Mutating a nanobody against the enamine deaminase RidA

The nanobody covers a patch of RidA, a YjgF/YER057c/UK114 family protein from Pseudomonadota, where a helical stretch lies beside a strand. The middle of this surface is hydrophobic, with acidic side chains at either end.

Target sequence: MSGQVGSREDGSPEDSYLGQVERAFANLEAVLQAADCSFDDIIDVTTFHTDPEAQLPTFMPVKDRFFPQRPFPTWTAVGVTWLAGFDLEIKVIARIPAA

Starting nanobody: QVQLVESGGGLVQAGGSLRLSCAASGFTSNNYIMAWFRRAPGKEREFVAAINRRGDRTFYTDSVKGRFTISRDHAKNTVSLQMNSLRPEDTAVYYCAAFDLRRSSSGFTVTRYWGQGTRVTVSA

Predicted structure:
């Protein structure tokens, strides 16, 4: 899957960091649904953060809402200097459910 | 055994100040982020302020920006929240939190630790 950022319908970022995080997960949910997948089908998550140590306390409660139960997907978190005006990007690998 | 112990809560009049403190112990490394959260009556716990591992970057929710200051003392293993210009809306139980950063066979993990909370009441 392509990475998901907290973009509004017009492509602009939400005004707050929490808003960006919630929008990024909402956008991810929409892409999963279009592929007939859910968060339970995700096996690997990579997150990109412009300021991870400042942002993780806000990020973690939202992530926990979408991944509340074991087994958790594997997770790689990286700090980056630039995300085209966004502060967070979420990229996942999901398995395709059996028909 | 990780422990977070808050202190400094109490009753204060609007416009007043309080300083909260949190003592951290039992961590096996210094690889953790410290933060303050609060829970007002009838509401969910919300983020207030965070400080990075080095203590040189701070972050605040909008409603407290300019009034609250988070700081960290590595020698004492404490984090503090200086609360100025307090308003009745700041009335809450304040929780110290730590985000312990680890790498394991399943990748990056963050373990969250919480203190028991300290009550702050701001009267009109």
């Amino acid at each position: 899957m392509s990475g998901q950022v907290g973009s509004r319908e017009d492509g602009s970022p939400e005004d707050s960091y929490l808003g960006q995080v919630e929008r990024a997960f909402a956008n991810l949910e929409a892409v999963l649904q279009a592929a007939d997948c859910s968060f339970d089908d995700i096996i690997d998550v990579t997150t990109f953060h412009t300021d991870p140590e400042a942002q993780l306390p806000t990020f973690m409660p939202v992530k926990d809402r979408f991944f509340p139960q074991r087994p958790f997907p594997t997770w790689t978190a990286v700090g980056v200097t630039w995300l085209a005006g966004f502060d967070l990007e979420i990229k996942v690998i999901a398995r395709i459910p059996a028909a | 055994q990780v422990q977070l112990v808050e202190s400094g809560g109490g009753l204060v009049q609007a416009g007043g100040s309080l300083r909260l403190s949190c003592a951290a112990s039992g961590f096996t490394s210094n690889n953790y982020i410290m933060a303050w959260f609060r829970r007002a009556p009838g509401k969910e716990r919300e983020f207030v302020a965070a400080i990075n591992r080095r203590g040189d970057r701070t972050f605040y929710t909008d409603s407290v920006k300019g009034r609250f200051t988070i700081s960290r003392d590595h020698a004492k293993n404490t984090v503090s929240l200086q609360m100025n210009s307090l308003r009745p809306e700041d009335t809450a139980v304040y929780y110290c939190a730590a985000f312990d950063l680890r790498r394991s066979s399943s990748g990056f993990t963050v373990t969250r630790y919480w203190g028991q909370g300290t009550r702050v009441t701001v009267s009109a």

Numbering runs sequentially along each chain and follows no antibody scheme. All structures and effects on binding here are a prediction model's judgments, and none is measured.

At the start, the binder's A35, F37, F47, A50 and F99 surround target P57. CDR2 faces target D51, E53 and A54, while CDR3 reaches target M60, D64, W75 and A77. Each variant carries mutations in the binder and is compared with its parent, the best design so far.

What does F59I do in CDR2? The variant ranks about level with the parent, which stays. F59 rests against target D51 and A54, whereas isoleucine keeps A54 and meets target Y17. Binder F108 also picks up target L56. Either hydrophobic side chain seems acceptable here.

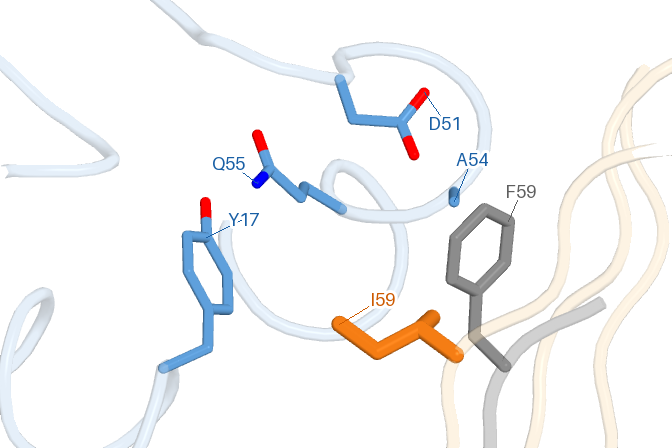
F59I is shown with the old side chain in gray, the new one in orange, and target Y17, D51, A54 and Q55 in blue. Dashes in these pictures mark polar contacts in a single prediction; the text counts only contacts that most of the models share.

How does S106H/G107L fare in CDR3? It ranks lower. In the parent, S106 grazes target T74 and W75, and G107 grazes W75. The model cannot place the variant reliably. Larger side chains may crowd the loop against the strand, but the two mutations cannot be judged separately.

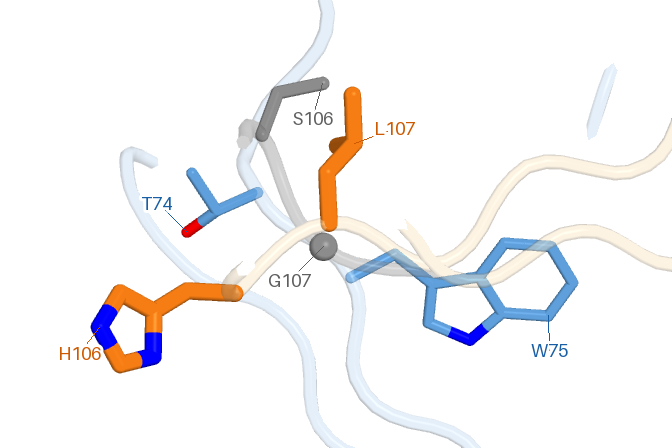
S106H/G107L is laid onto the parent's pose beside target T74 and W75.

What happens with F99S, also in CDR3? This mutation is expected to hurt. The phenylalanine ring lies against target P57 and M60, and with serine no dependable binding arrangement emerges. A small polar side chain probably leaves that hydrophobic part of the helix poorly covered.

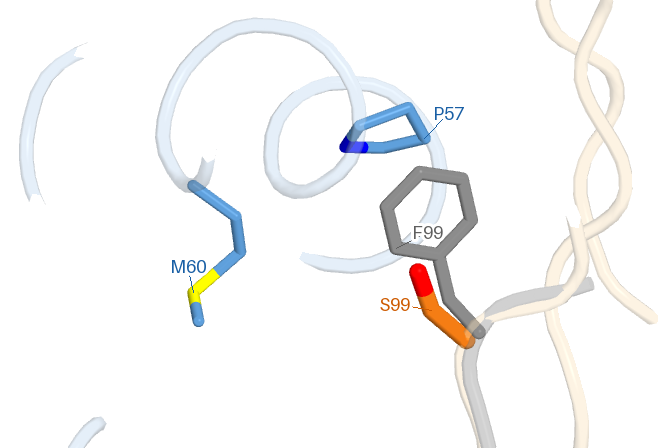
F99S appears with target P57 and M60.

And S104I, further along the loop? It comes out ahead in the prediction and becomes the parent. Serine has no lasting contact, while isoleucine leans on target T76, plausibly extending nonpolar coverage of the strand. The surroundings shift too. Binder F108 gains target P52 and L56 but loses its backbone hydrogen bond to W75, and binder F59 gains target E53. Binder I33 and A35 let go of target L56 and P57, respectively.

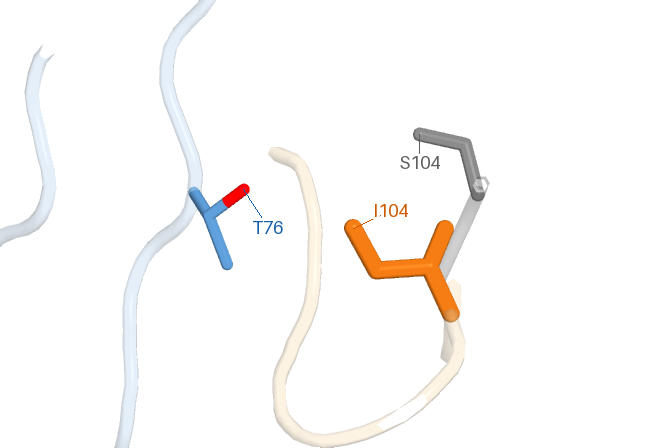
S104I is shown near target T76, with the earlier binder laid onto the new pose.

What is the effect of R57S in CDR2? The variant is inferior by the score. Arginine's salt bridge with target D51 gives way to a hydrogen bond, likely a poorer match for an acidic partner. Binder I33 and A35 gain contact with target P57, but losses elsewhere include binder I104 on target T76 and binder F108 on target P52.

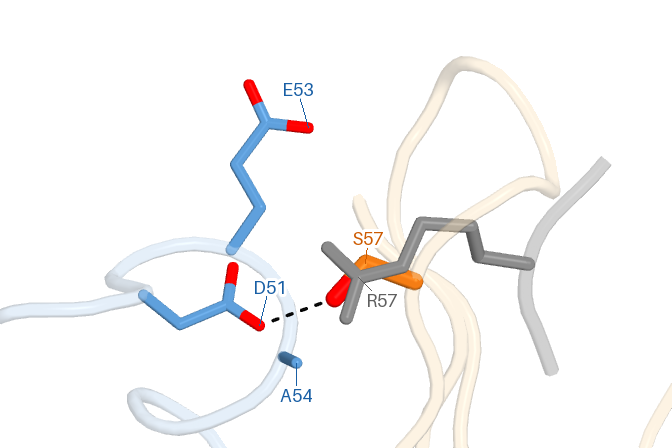
R57S is drawn with target D51, E53 and A54.

How does R57F compare with the parent? It ranks lower. The ring settles against target A54, the salt bridge to D51 disappears, and nearby binder F59 loses target E53 and A54. Since both a polar and an aromatic replacement fall short, arginine's positive charge probably matters here.

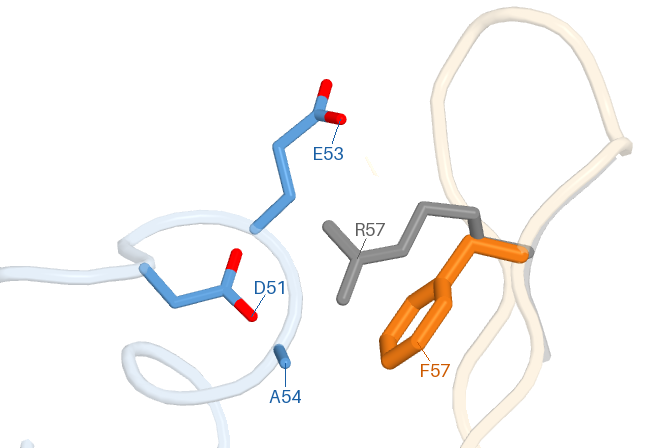
R57F is drawn with target D51, E53 and A54.

What comes of F99T/L101F in CDR3? The pair falls far behind in the prediction. The parent's F99 covers target P57 and M60, and its L101 only brushes target L56. The variant's placement is uncertain. Removing the ring at 99 is a plausible cause, given F99S, though added bulk at 101 may contribute.

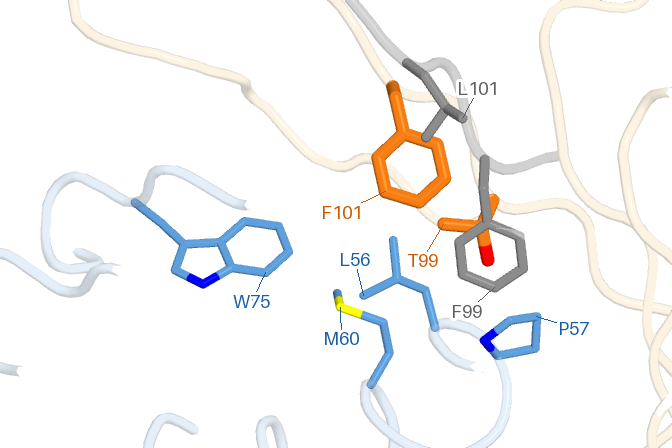
F99T/L101F appears among target L56, P57, M60 and W75.

What about I33V/V110L, spanning CDR1 and CDR3? By the model, this variant is much less likely to bind. In the parent, I33 touches target E53, and V110 sits against target L56 and W75. Both mutations are chemically mild, yet no reliable complex results. Exact shape may matter at one or both positions.

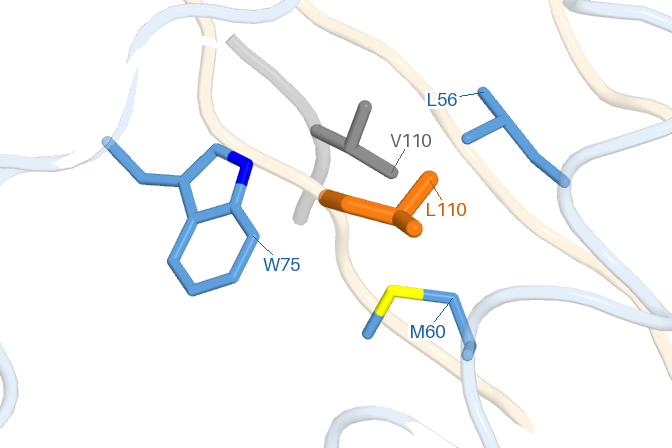
The V110L mutation is shown with target L56, M60 and W75.

What does G107V do in CDR3? It ranks far lower. Glycine skims target T76, A77 and V78, and with valine the model finds no convincing fit. Together with S106H/G107L, this suggests that the loop has little room for a side chain here, or needs glycine's backbone freedom.

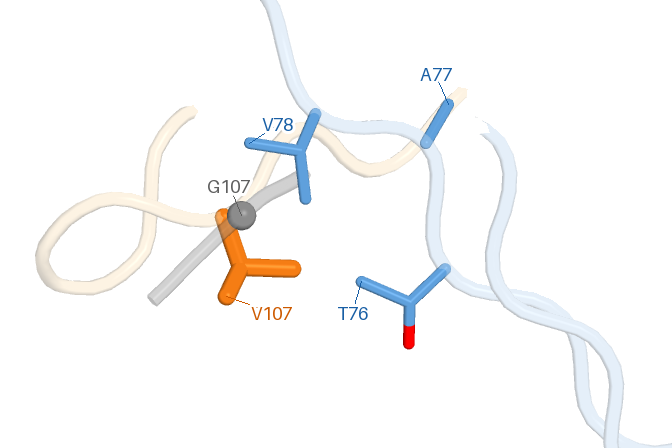
G107V is shown beside target T76, A77 and V78.

How does the neighboring mutation F108Y fare? It is expected to hurt. In this parent, F108 nestles among target P52, L56, A77 and V78, and its backbone hydrogen-bonds to that of A77. Tyrosine adds only a hydroxyl, but the pose becomes uncertain. That polar group may be hard to accommodate in such nonpolar surroundings.

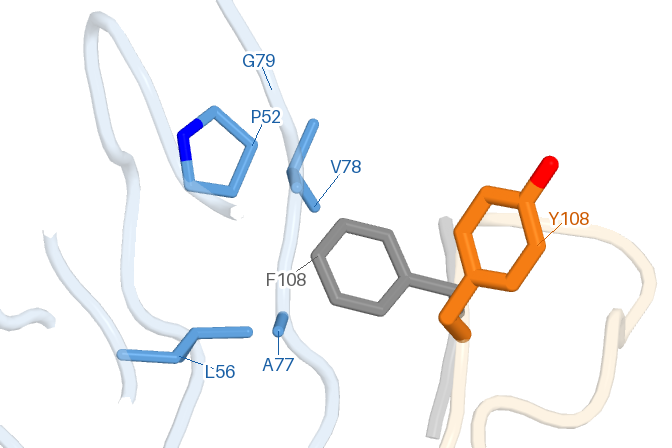
F108Y appears with target P52, L56, A77, V78 and G79.

What follows from F108T/V110K? The variant is far inferior by the score. The parent's F108 and V110 together span target L56 on the helix and W75, A77 and V78 on the strand. Their replacements cannot be placed with confidence. Losing a ring and adding a charge both seem ill suited to this hydrophobic surface, though their shares are unknown.

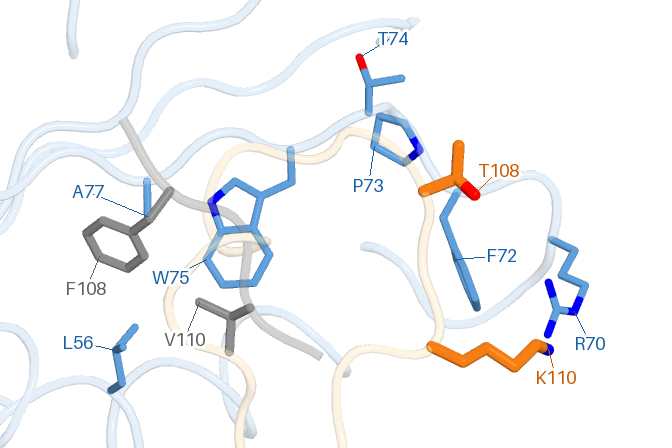
F108T/V110K is laid onto the parent's pose, with target residues including L56, W75 and A77.

What does R112S do near the end of CDR3? It ranks far higher and becomes the parent, keeping S104I. Arginine lies against target M60 and forms a salt bridge with D64, while serine hardly reaches either. Elsewhere, binder I33 regains target L56, and target E53 gains a hydrogen bond from binder N52 and a salt bridge from binder R57. Removing the long side chain may let the whole nanobody seat better, outweighing the lost charge pair.

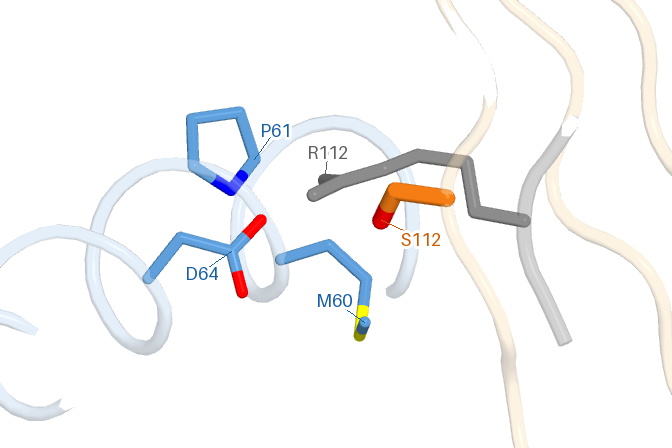
R112S is shown with target M60, P61 and D64.

How about R53S/D100L, in CDR2 and CDR3? This variant is superior by the score, and both mutations carry forward. Although R53 meets target E53 in the starting design, neither position has a stable target contact in the parent or the variant. The contacts do not explain the gain, and neither mutation can be credited alone.

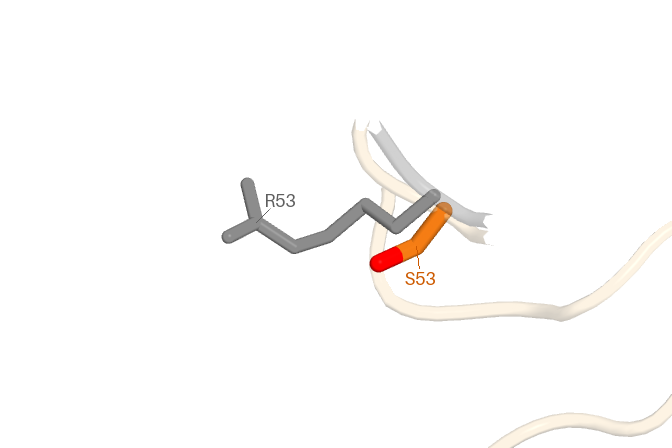
The R53S mutation is shown with no target residue near enough to draw.

What happens with V110P/S112R in CDR3? It comes out far behind in the prediction. Proline keeps valine's contacts with target L56 and M60 and adds W75 and A77, while binder T109 gains a hydrogen bond to the W75 backbone. Arginine replaces the hydrogen bond that S112 now makes to target D64 with a salt bridge, and binder W114 loses target P61. Renewed bulk at 112 may be responsible, although proline could also strain the loop.

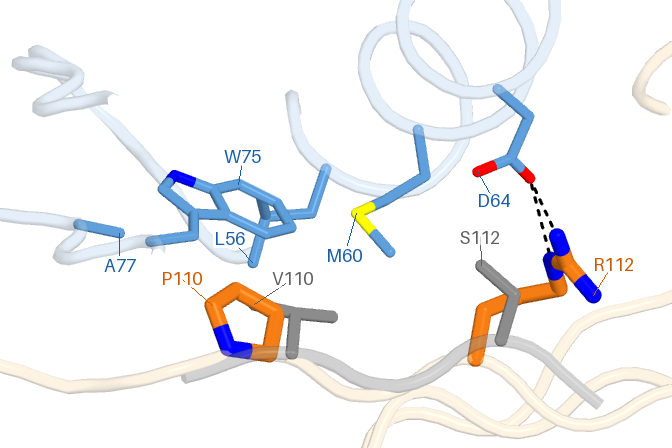
V110P/S112R appears with target L56, M60, D64, W75 and A77.

Where does L101V in CDR3 land? It is about even in the prediction, so the parent is retained. Leucine and valine both make only glancing contact with target L56, and binder F108 loses its contact with that residue. Position 101 seems peripheral enough to tolerate a shorter side chain.

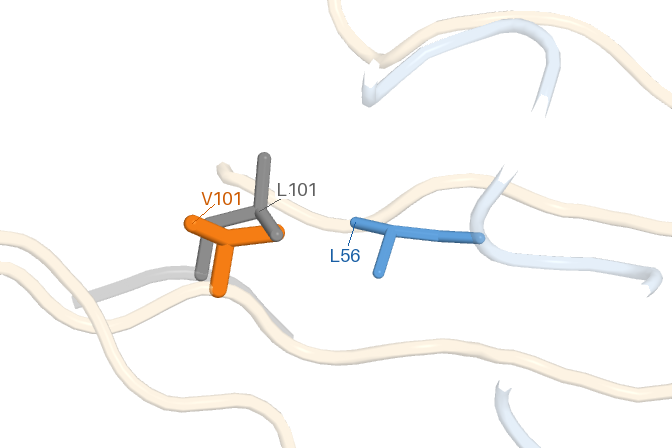
L101V is drawn beside target L56.

What is the effect of S112K? The model makes this variant less likely to bind. Lysine trades serine's hydrogen bond to target D64 for a salt bridge, while binder I33 loses target L56 and binder W114 loses target P61. As with arginine, a long side chain here appears to pair charges at the expense of fit elsewhere.

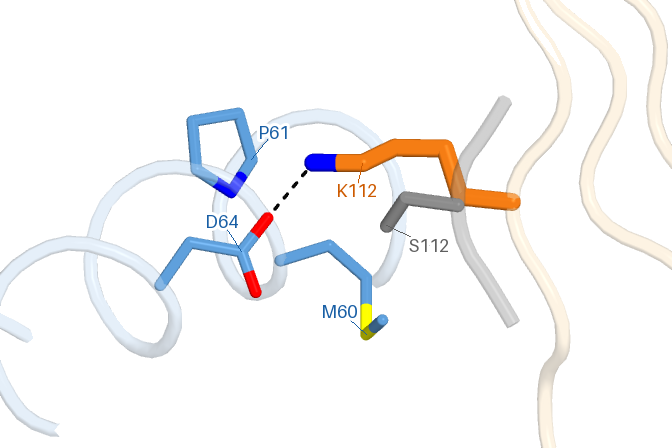
S112K is shown with target M60, P61 and D64.

How does F99V fare? It is expected to hurt greatly. Where phenylalanine presses on target P57 and M60, valine scarcely reaches L56 and P57, and binder S112 loses its hydrogen bond to target D64. Alongside the serine and threonine variants, this suggests that position 99 needs the ring's size as well as its hydrophobicity.

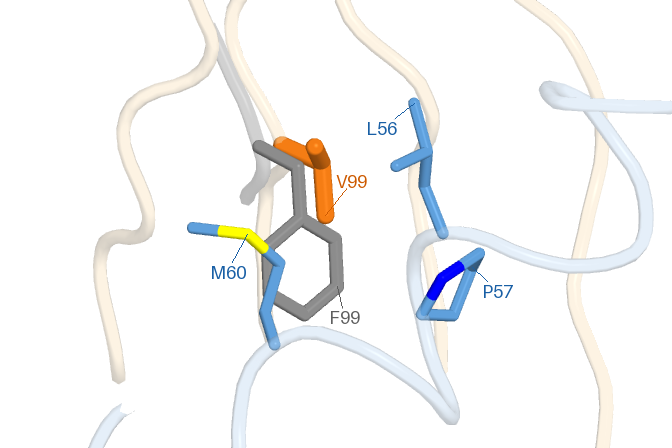
F99V appears with target L56, P57 and M60.

What comes of I33T/S112Y? The pair ranks far lower. The parent's I33 lies against target E53 and L56, and its S112 hydrogen-bonds to target D64. The variant yields no trustworthy pose. A bulky tyrosine would fit the trouble seen with large residues at 112, but a smaller, more polar residue at 33 could also be costly.

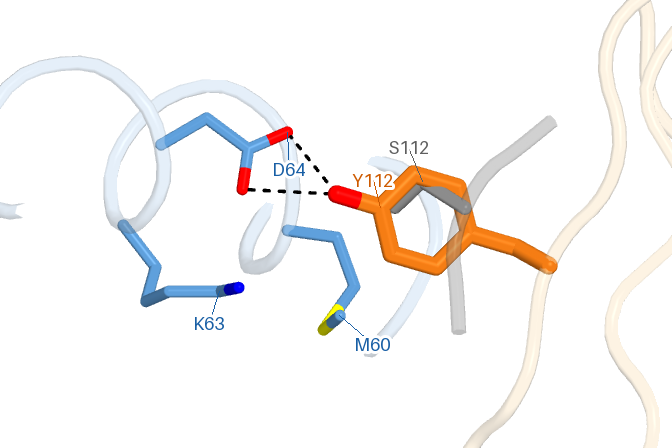
The S112Y mutation is shown with target M60, K63 and D64.

What does N52E do in CDR2? It ranks about the same, and the parent stays. Asparagine touches and hydrogen-bonds to target E53, while glutamate keeps the contact but brings like charges together. Binder R57 loses its salt bridge to E53, and binder S112 its hydrogen bond to target D64. New hydrogen bonding from binder S53 to target E53, and contact between binder I33 and target P57, may compensate.

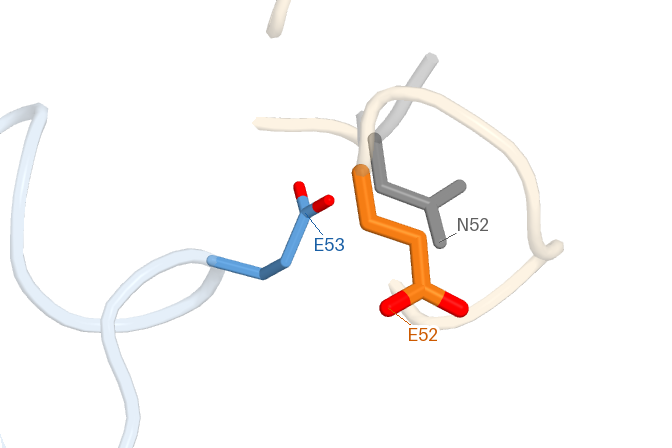
N52E is drawn next to target E53.

The best design overall is R53S/D100L/S104I/R112S. It ranks far higher than the starting nanobody, and its interface is predicted with confidence.

Final sequence: QVQLVESGGGLVQAGGSLRLSCAASGFTSNNYIMAWFRRAPGKEREFVAAINSRGDRTFYTDSVKGRFTISRDHAKNTVSLQMNSLRPEDTAVYYCAAFLLRRISSGFTVTSYWGQGTRVTVSA

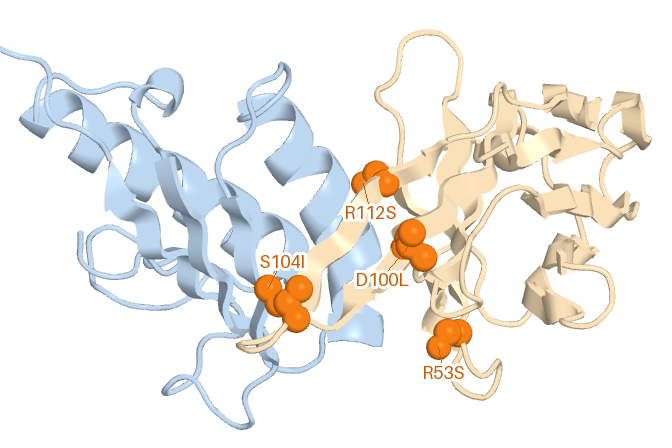
The whole final complex shows the target in pale blue, the binder in pale orange, and the side chains that differ from the start as orange spheres.

What, then, does this target want from a binder? The predictions favor a closely fitted hydrophobic center. Binder F99 covers target P57 and M60, with binder F37, F47 and A50 also around P57, and F37 and W114 against target P61. Binder F108 fits among target P52, L56, A77 and V78 and pairs with the strand's backbone. Phenylalanine is preferred at both 99 and 108 over every replacement tried. Along the strand, the model favors glycine at binder position 107 and isoleucine at 104, reaching target T76. Binder I33 and V110 seem worth keeping as hydrophobic partners for target L56, though they are only tested in paired mutations.

At the acidic ends, the predictions favor different side chains: a positive arginine at binder position 57, facing target D51 and E53, but a small serine at 112, facing target D64. Binder positions 52, 59 and 101 tolerate the single mutations tried. The changes to avoid, by the model, are shrinking 99, adding polarity at 108, adding bulk at 107, removing the charge at 57, and placing a long side chain at 112, even one that forms a salt bridge.